Researcher: The target is the Mu-like prophage FluMu N-terminal domain-containing protein from Morganellaceae, with this sequence: MPILITAKVADFRRCGIAHSDNTTSYPDDRFTAAQLAELQADPMLVVSVVNEADVQSPGADSQTQVAGLTEEVSRLTTELDTVIAERDALKKDLAALKKGAKPAKEEP

The starting design is a 78-residue minibinder: SELMRIDAKLISLARETISDLKNALKHEKLSKRKARLIRREIRILEDVVDDLKAHPERNDRAIRVMKGSFARIRRIIN

Structure prediction before any mutation:
């Protein structure tokens, strides 16, 4: 059962970990019961424990959150590729400019 | 962690493009209008680099701004 932790501020240290202000998933055996209780009590951390009985917690969609992050990374990687392609095209245009005057327009 | 490398790649692309544009301004015959427009795009790209350094999570914004800037520059020099 993964444990999802989101700090309200970046790099918030608790239980020896610098917690991100992005949601991070941990295995349920990462923390002792005492550590988990301390994390859950901290007002600067949003802690969700994923289980079927926890309807009061947003943790019910923790697997959806992981899938959503994977999709986001894939989308960003694709978008990065489009930026690279546009820059490569620009680089070719600059090289053409450097070689000399561009040809006259081919169509009026 | 590898995912957070997208911001580093975007910064590298922007910085390389800025360098290429500054070189073009120095060494190529560009009209005053084209040179002015290219200098404006350089400022936009420099702002994107600064924003990504301060806010590495803003990859979507940086991508949109950079794509638009590159397309405008291509129209300026073509």
């Amino acid at each position: 059962m993964p444990i999802l932790i989101t700090a309200k501020v970046a790099d918030f240290r608790r239980c020896g970990i610098a917690h991100s202000d992005n949601t991070t998933s941990y295995p349920d055996d990462r923390f002792t019961a005492a550590q988990l209780a301390e994390l859950q009590a901290d007002p600067m951390l949003v802690v969700s424990v994923v289980n079927e009985a926890d309807v009061q917690s947003p943790g019910a969609d923790s697997q959806t959150q992981v899938a959503g992050l994977t999709e986001e990374v894939s989308r960003l990687t694709t978008e990065l590729d489009t930026v690279i392609a546009e820059r490569d095209a620009l680089k070719k245009d600059l090289a053409a400019l450097k070689k000399g005057a561009k040809p006259a327009k081919e169509e009026p | 962690s590898e995912l957070m490398r997208i911001d580093a790649k975007l910064i590298s692309l922007a910085r390389e493009t800025i360098s290429d544009l500054k070189n073009a301004l120095k060494h190529e015959k560009l009209s005053k209008r084209k040179a002015r427009l290219i200098r404006r795009e350089i400022r936009i790209l420099e702002d994107v680099v600064d924003d990504l350094k301060a806010h590495p999570e803003r990859n979507d914004r940086a991508i949109r701004v950079m794509k638009g800037s590159f397309a405008r520059i291509r129209r300026i020099i073509n």

Where do they meet?

Modeller: Binder helices 1 and 3 lie along a helical stretch of the target. They cover a nonpolar stripe of target Leu76, Leu80, Val83, Ile84, Leu90, Leu94 and Leu97, bordered by charged residues such as Glu79, Glu86, Arg87 and Asp93. Every structure and binding outcome here is computed rather than measured.

Researcher: What does p.Asp20Ala do in binder helix 1?

Modeller: It ranks about level with the start, which remains the template, our best design so far. Asp20 only grazes target Lys91 and Leu94. The alanine design adopts a different pose, with Ala20 near target Leu69 and Glu72, so the comparison says little about local chemistry.

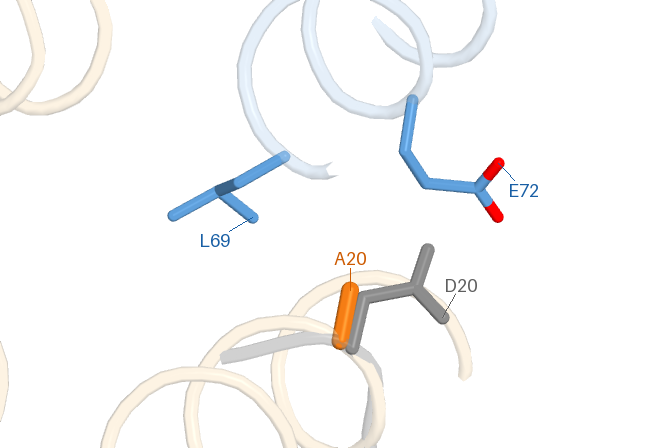
The p.Asp20Ala swap, old binder laid onto the new pose, with the old side chain gray, the new one orange and target Leu69 and Glu72 blue. Dashes in these pictures mark polar contacts in a single prediction; a bond that most other predictions lack is treated as absent in the text.

Researcher: And p.Asn59Arg, in helix 3?

Modeller: This is a better predicted binder and becomes the template. Asparagine hardly reaches target Leu76, whereas arginine rests against it. The long aliphatic stem of arginine probably helps cover the leucine.

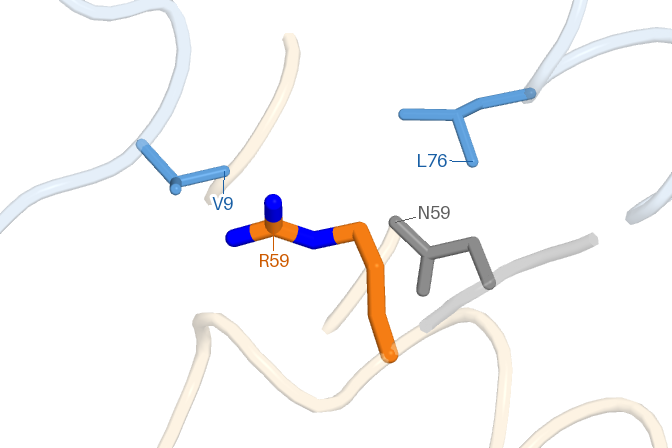
The p.Asn59Arg swap with target Val9 and Leu76.

Researcher: How does p.Lys9Leu fare in helix 1?

Modeller: Predicted binding is weaker, so Lys9 stays. Lysine spans target Leu80 and Ile84, while leucine meets only Leu80, although binder Ile77 picks up target Leu97. Nonpolar neighbours evidently do not guarantee that a more hydrophobic residue helps.

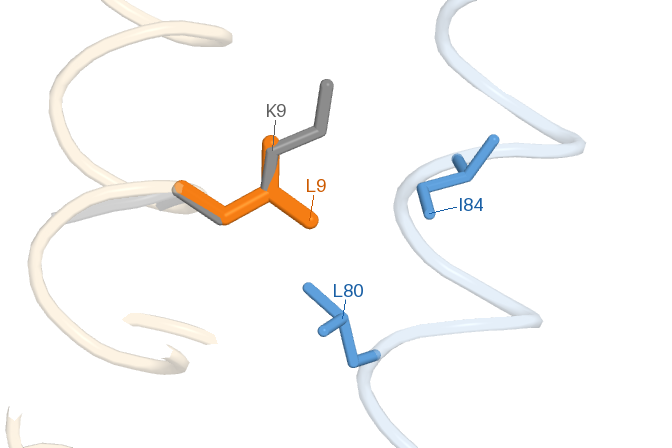
An overlay of p.Lys9Leu beside target Leu80 and Ile84.

Researcher: What about p.Glu16Asp, further along that helix?

Modeller: The ranking hardly moves, and the template keeps glutamate. Glu16 forms a salt bridge with target Arg87, which the shorter aspartate scarcely reaches. That bridge appears to contribute little.

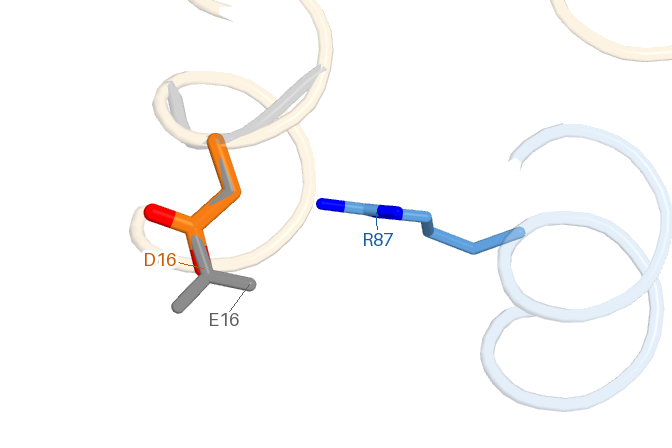
An overlay of p.Glu16Asp beside target Arg87.

Researcher: What happens with p.Phe70Trp in helix 3?

Modeller: It ranks worse and is dropped. Phe70 sits against target Glu86, Arg87 and Leu90. Tryptophan keeps those and adds Val83, while binder Lys67 gains a salt bridge to target Glu86. The added contacts do not explain the decline, though the larger ring may fit awkwardly.

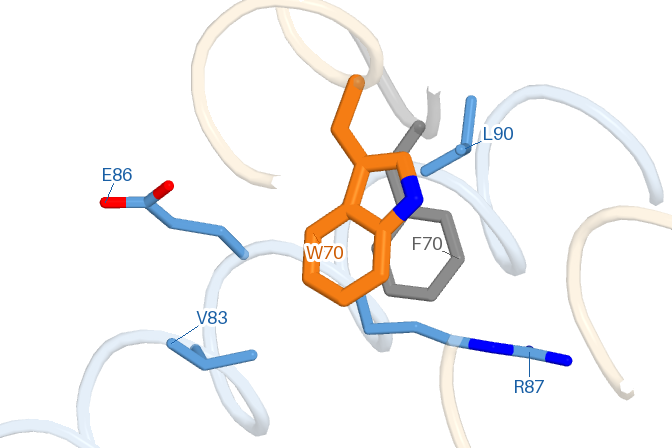
The p.Phe70Trp swap among target Val83, Glu86, Arg87 and Leu90.

Researcher: And p.Phe70Asn?

Modeller: This swap is also expected to reduce affinity, so Phe70 remains. Asparagine retains only target Leu90, and binder Lys67 loses its hydrogen bond to target Thr82 while gaining contact with Glu86. A small polar side chain probably covers this patch poorly.

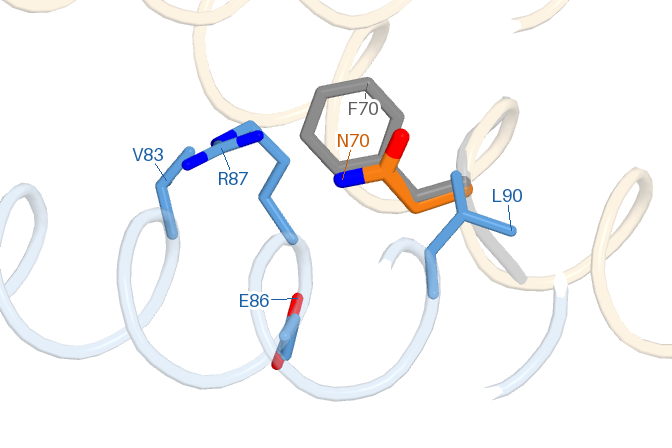
An overlay of p.Phe70Asn among target Val83, Glu86, Arg87 and Leu90.

Researcher: What does p.Met66Ile do, a turn earlier?

Modeller: The modelled interaction gets stronger, and Ile66 joins Arg59 in the template. Both side chains merely brush target Val83, so the local contacts offer no explanation. Binder Asp20 now meets target Leu94, which may reflect a small change in how the helices settle.

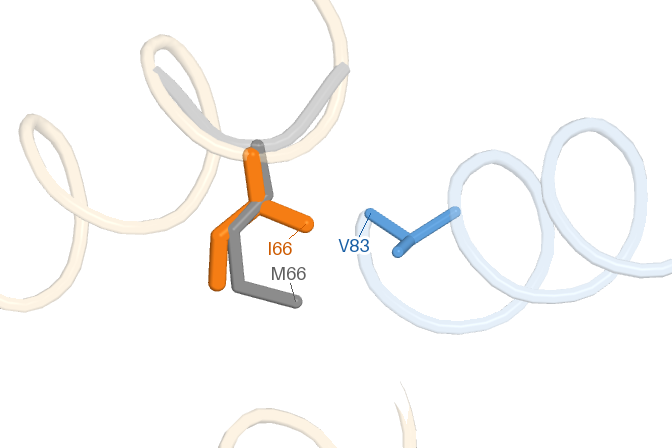
An overlay of p.Met66Ile beside target Val83.

Researcher: How about its neighbour, with p.Lys67Leu?

Modeller: Predicted binding is about the same, and the template stands. Leucine gives up lysine's salt bridge to target Glu79 and hydrogen bond to Thr82, but still lies against Thr82 and Val83. Binder Leu21 also gains target Leu94. The polar links may be dispensable, or offset by nonpolar contact.

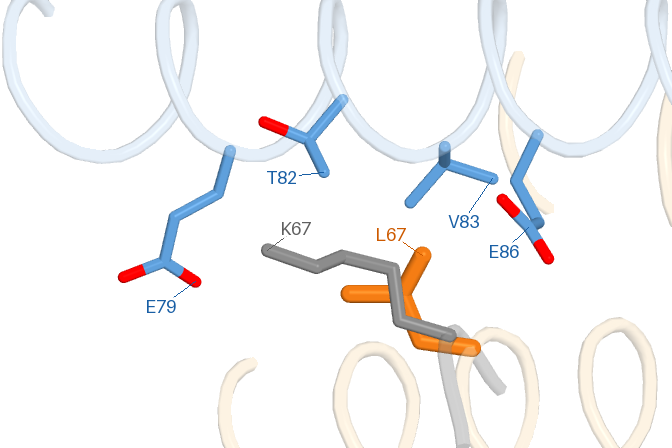
The p.Lys67Leu swap with target Glu79, Thr82, Val83 and Glu86.

Researcher: What comes of p.Leu3Ile/p.Lys67Arg/p.Ile73Ser, across helices 1 and 3?

Modeller: The combination is expected to enhance affinity, and all three swaps enter the template. Ile3 keeps target Lys8 and Val73 but loses Val9 and Asp21, including a backbone hydrogen bond to the latter. Arg67 stays on target Val83, leaves Thr82 and moves the salt bridge from Glu79 to Glu86, which binder Arg74 no longer pairs with. Ser73 touches target Leu90 as isoleucine does. Because the swaps arrive together, none can take the credit alone.

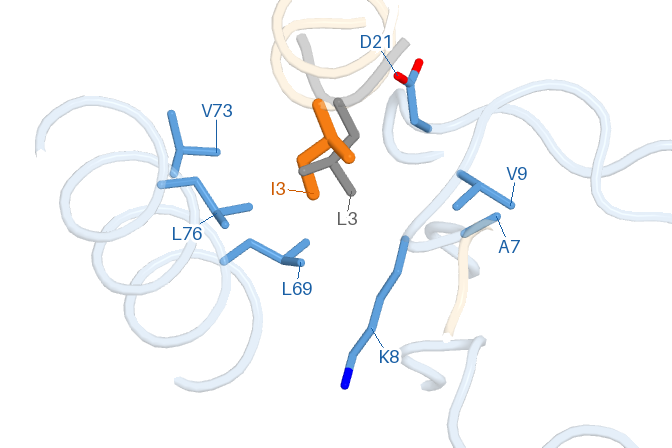
The p.Leu3Ile swap with target residues including Lys8, Val9, Asp21 and Val73.

Researcher: And p.Thr17Met in helix 1?

Modeller: It ranks about the same and is not carried forward. Methionine settles against target Arg87 and Leu90, which threonine only skims, and binder Glu16 gains a salt bridge to target Lys91. The extra reach brings no clear predicted benefit.

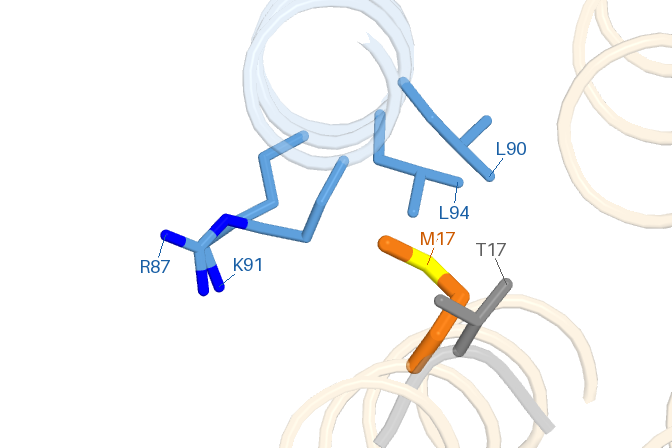
The p.Thr17Met swap with target Arg87, Leu90, Lys91 and Leu94.

Researcher: What comes of p.Ile6Trp/p.Arg67Asn/p.Arg74Leu, across helices 1 and 3?

Modeller: It is a far poorer predicted binder and is set aside. In the template, Ile6 rests on target Leu76 and Leu80, Arg67 pairs with target Glu86, and Arg74 pairs with target Asp93 while covering Ala89 and Leu90. The new design cannot be placed reliably, so its contacts are unknown. Crowding by tryptophan and the loss of both positive charges are plausible causes, but cannot be separated.

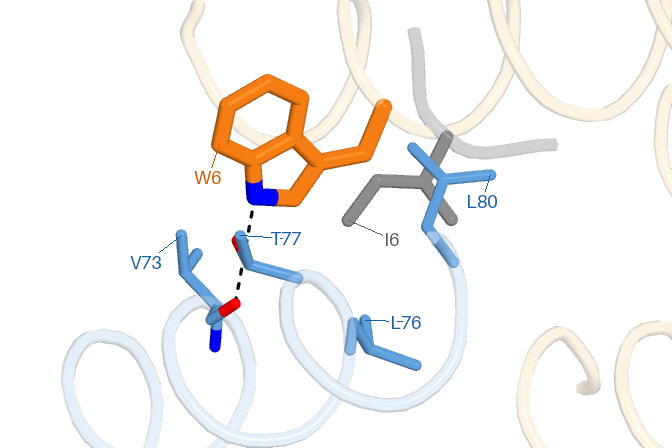
The p.Ile6Trp swap with target Val73, Leu76, Thr77 and Leu80.

Researcher: What does p.Glu2Lys do at the beginning of helix 1?

Modeller: The modelled interaction is essentially unchanged, so Glu2 stays. Either residue leans on target Val73, suggesting that this contact is indifferent to the sign of the charge.

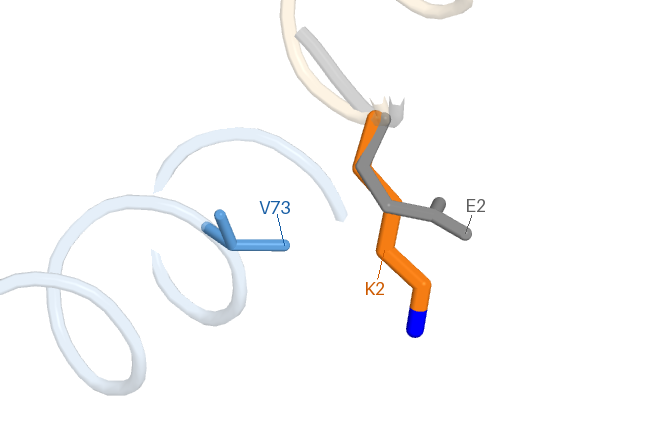
An overlay of p.Glu2Lys beside target Val73.

Researcher: How does p.Ile3Leu/p.Ile63Val/p.Arg67Lys compare?

Modeller: It ranks worse, leaving the template as it is. Leu3 meets target Leu69 in place of Lys8 and keeps Val73, while Val63 in helix 3 is as peripheral as isoleucine. Lys67 returns to target Thr82 and cedes the Glu86 bridge to binder Arg74. Binder Ile6 and Ile77 also lose target Leu80 and Leu97, respectively. This fits a benefit from Ile3 or Arg67, but the swap at 63 prevents a firm conclusion.

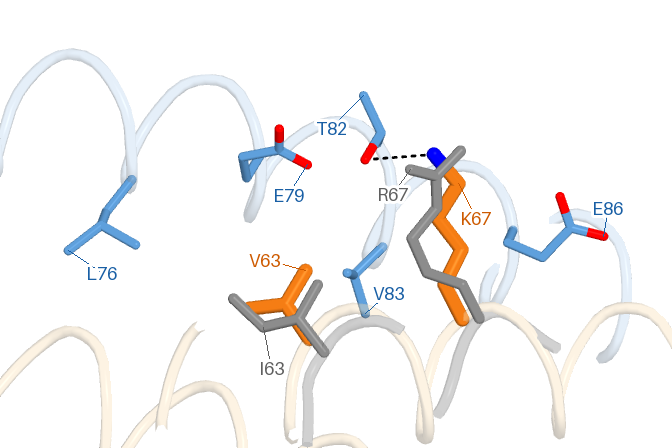
The p.Arg67Lys and p.Ile63Val swaps with target Leu76, Glu79, Thr82, Val83 and Glu86.

Researcher: And p.Met4Leu in helix 1?

Modeller: Predicted binding is weaker, and Met4 is retained. Methionine reaches Ala10 in a target loop, whereas leucine finds no consistent partner. The longer, unbranched chain may be needed to span that gap.

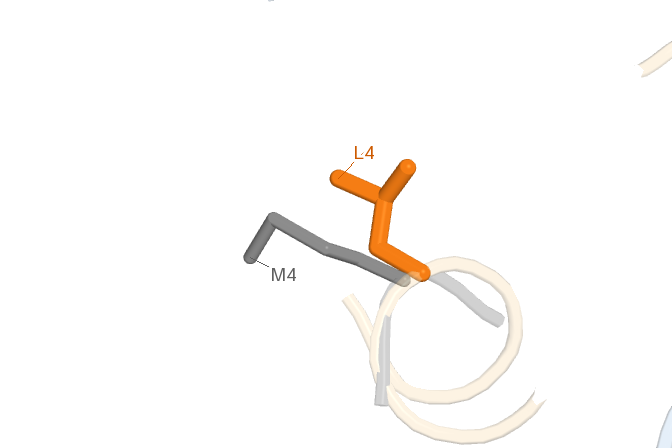
An overlay of p.Met4Leu, with no target residue close enough to draw.

Researcher: What about p.Ser73Arg in helix 3?

Modeller: The modelled interaction gets far weaker, so serine stays. Arginine keeps target Leu90 and adds Leu94, but binder Leu10, Leu21 and Glu28 lose target Val83, Leu94 and Leu97, respectively, even as binder Leu13 and Phe70 gain Val83. A long, charged residue on the nonpolar stripe may disturb the surrounding fit.

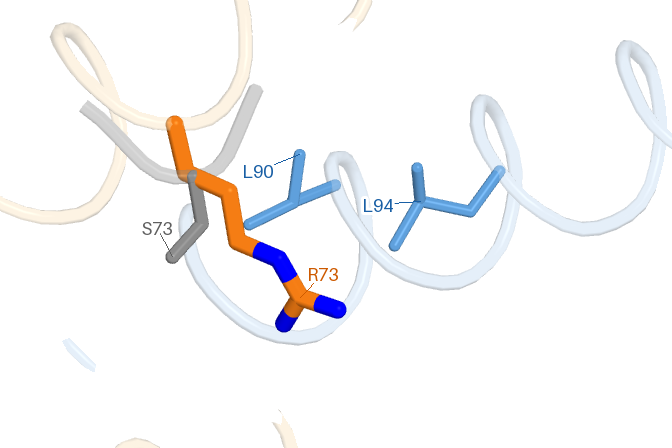
The p.Ser73Arg swap with target Leu90 and Leu94.

Researcher: How does p.Phe70Leu fare?

Modeller: It ranks level with the template, which keeps Phe70. Leucine holds target Glu86 and Arg87 but loses Leu90, and some helix 1 contacts shift or disappear. Taken with tryptophan and asparagine, this suggests the position suits a hydrophobic side chain of moderate size, aromatic or not.

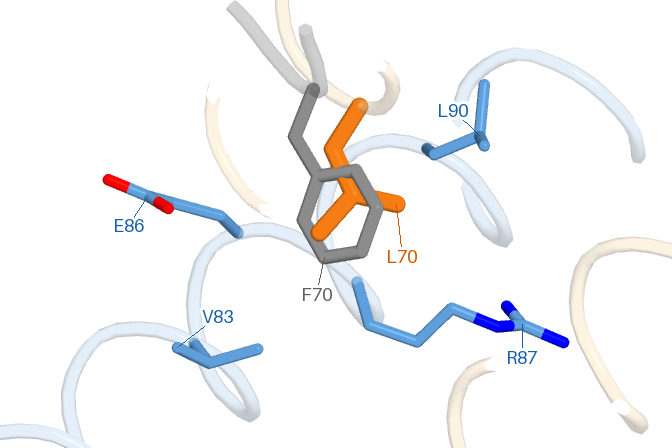
The p.Phe70Leu swap among target Val83, Glu86, Arg87 and Leu90.

Researcher: And p.Lys9Thr?

Modeller: Expected affinity is similar, and Lys9 remains. Threonine keeps target Leu80 and loses Ile84, just as leucine does. Losing Ile84 therefore cannot by itself explain the poorer ranking of leucine. Polarity may matter here, although the two swaps are made on different templates.

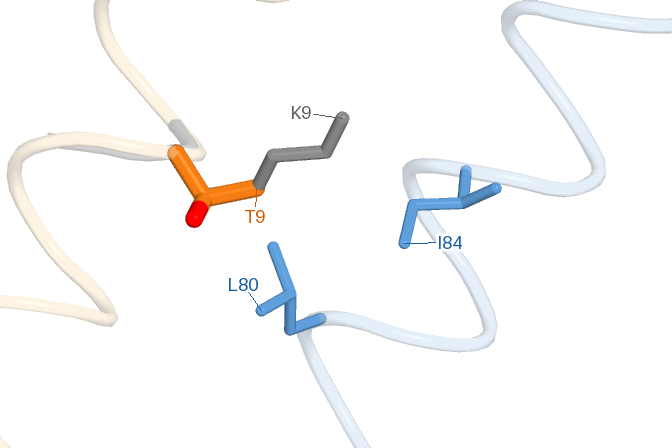
The p.Lys9Thr swap with target Leu80 and Ile84.

Researcher: What does p.Ser1Thr do at the binder's N-terminus?

Modeller: It gives a poorer predicted binder and is not kept. Serine grazes target Asp21, while threonine has no steady contact, and distant binder Ile77 loses target Leu97. The slim local change does not readily explain the outcome.

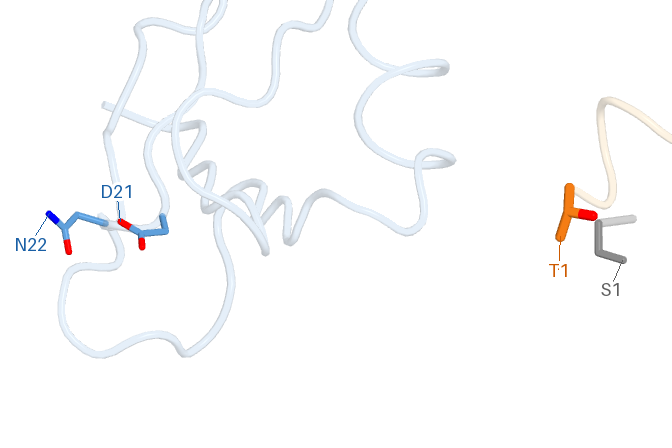
The p.Ser1Thr swap with target Asp21 and Asn22.

Researcher: And p.Glu28Thr, in the loop after helix 1?

Modeller: Predicted binding holds steady, and the template keeps Glu28. Both residues lie against target Leu97 and Lys98, so the negative charge seems unnecessary despite the nearby lysine.

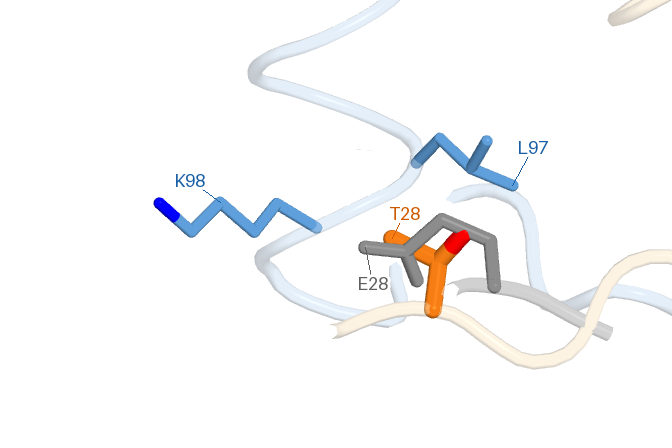
The p.Glu28Thr swap with target Leu97 and Lys98.

Researcher: Which design is best overall?

Modeller: The one carrying p.Leu3Ile/p.Asn59Arg/p.Met66Ile/p.Lys67Arg/p.Ile73Ser. It ranks far better than the start, and its interface is predicted with confidence. Its sequence is: SEIMRIDAKLISLARETISDLKNALKHEKLSKRKARLIRREIRILEDVVDDLKAHPERRDRAIRVIRGSFARSRRIIN

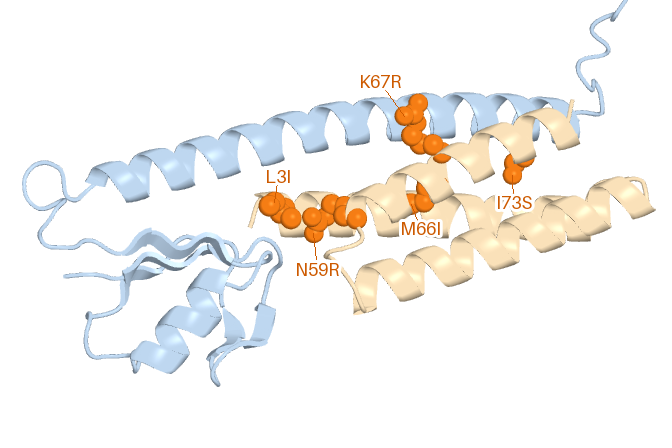
The final complex, target pale blue and binder pale orange, with side chains that differ from the start as orange spheres.

Researcher: So what does this target want from a binder?

Modeller: The predictions favor covering its nonpolar stripe. Binder Ile6, Leu10 and Leu13 cover the stretch from target Leu76 to Ile84, while binder Leu21 and Ile77 meet the end around Leu94 and Leu97. Between them, binder position 70 suits phenylalanine or leucine. Single swaps support arginine at 59 against target Leu76, methionine at 4 against target Ala10, and isoleucine at 66. The best design also pairs Arg67 and Arg74 with target Glu86 and Asp93 and carries Ile3 and Ser73, though their individual contributions to the gain are unresolved.

The predictions disfavor arginine at binder position 73 especially, along with the combination of tryptophan at 6 and removal of the arginines at 67 and 74. They also count against tryptophan or asparagine at 70, leucine at 4 or 9, and threonine at 1. Binder positions 2, 16, 17 and 28 tolerate the swaps tried, and extra contacts alone do not ensure stronger predicted binding.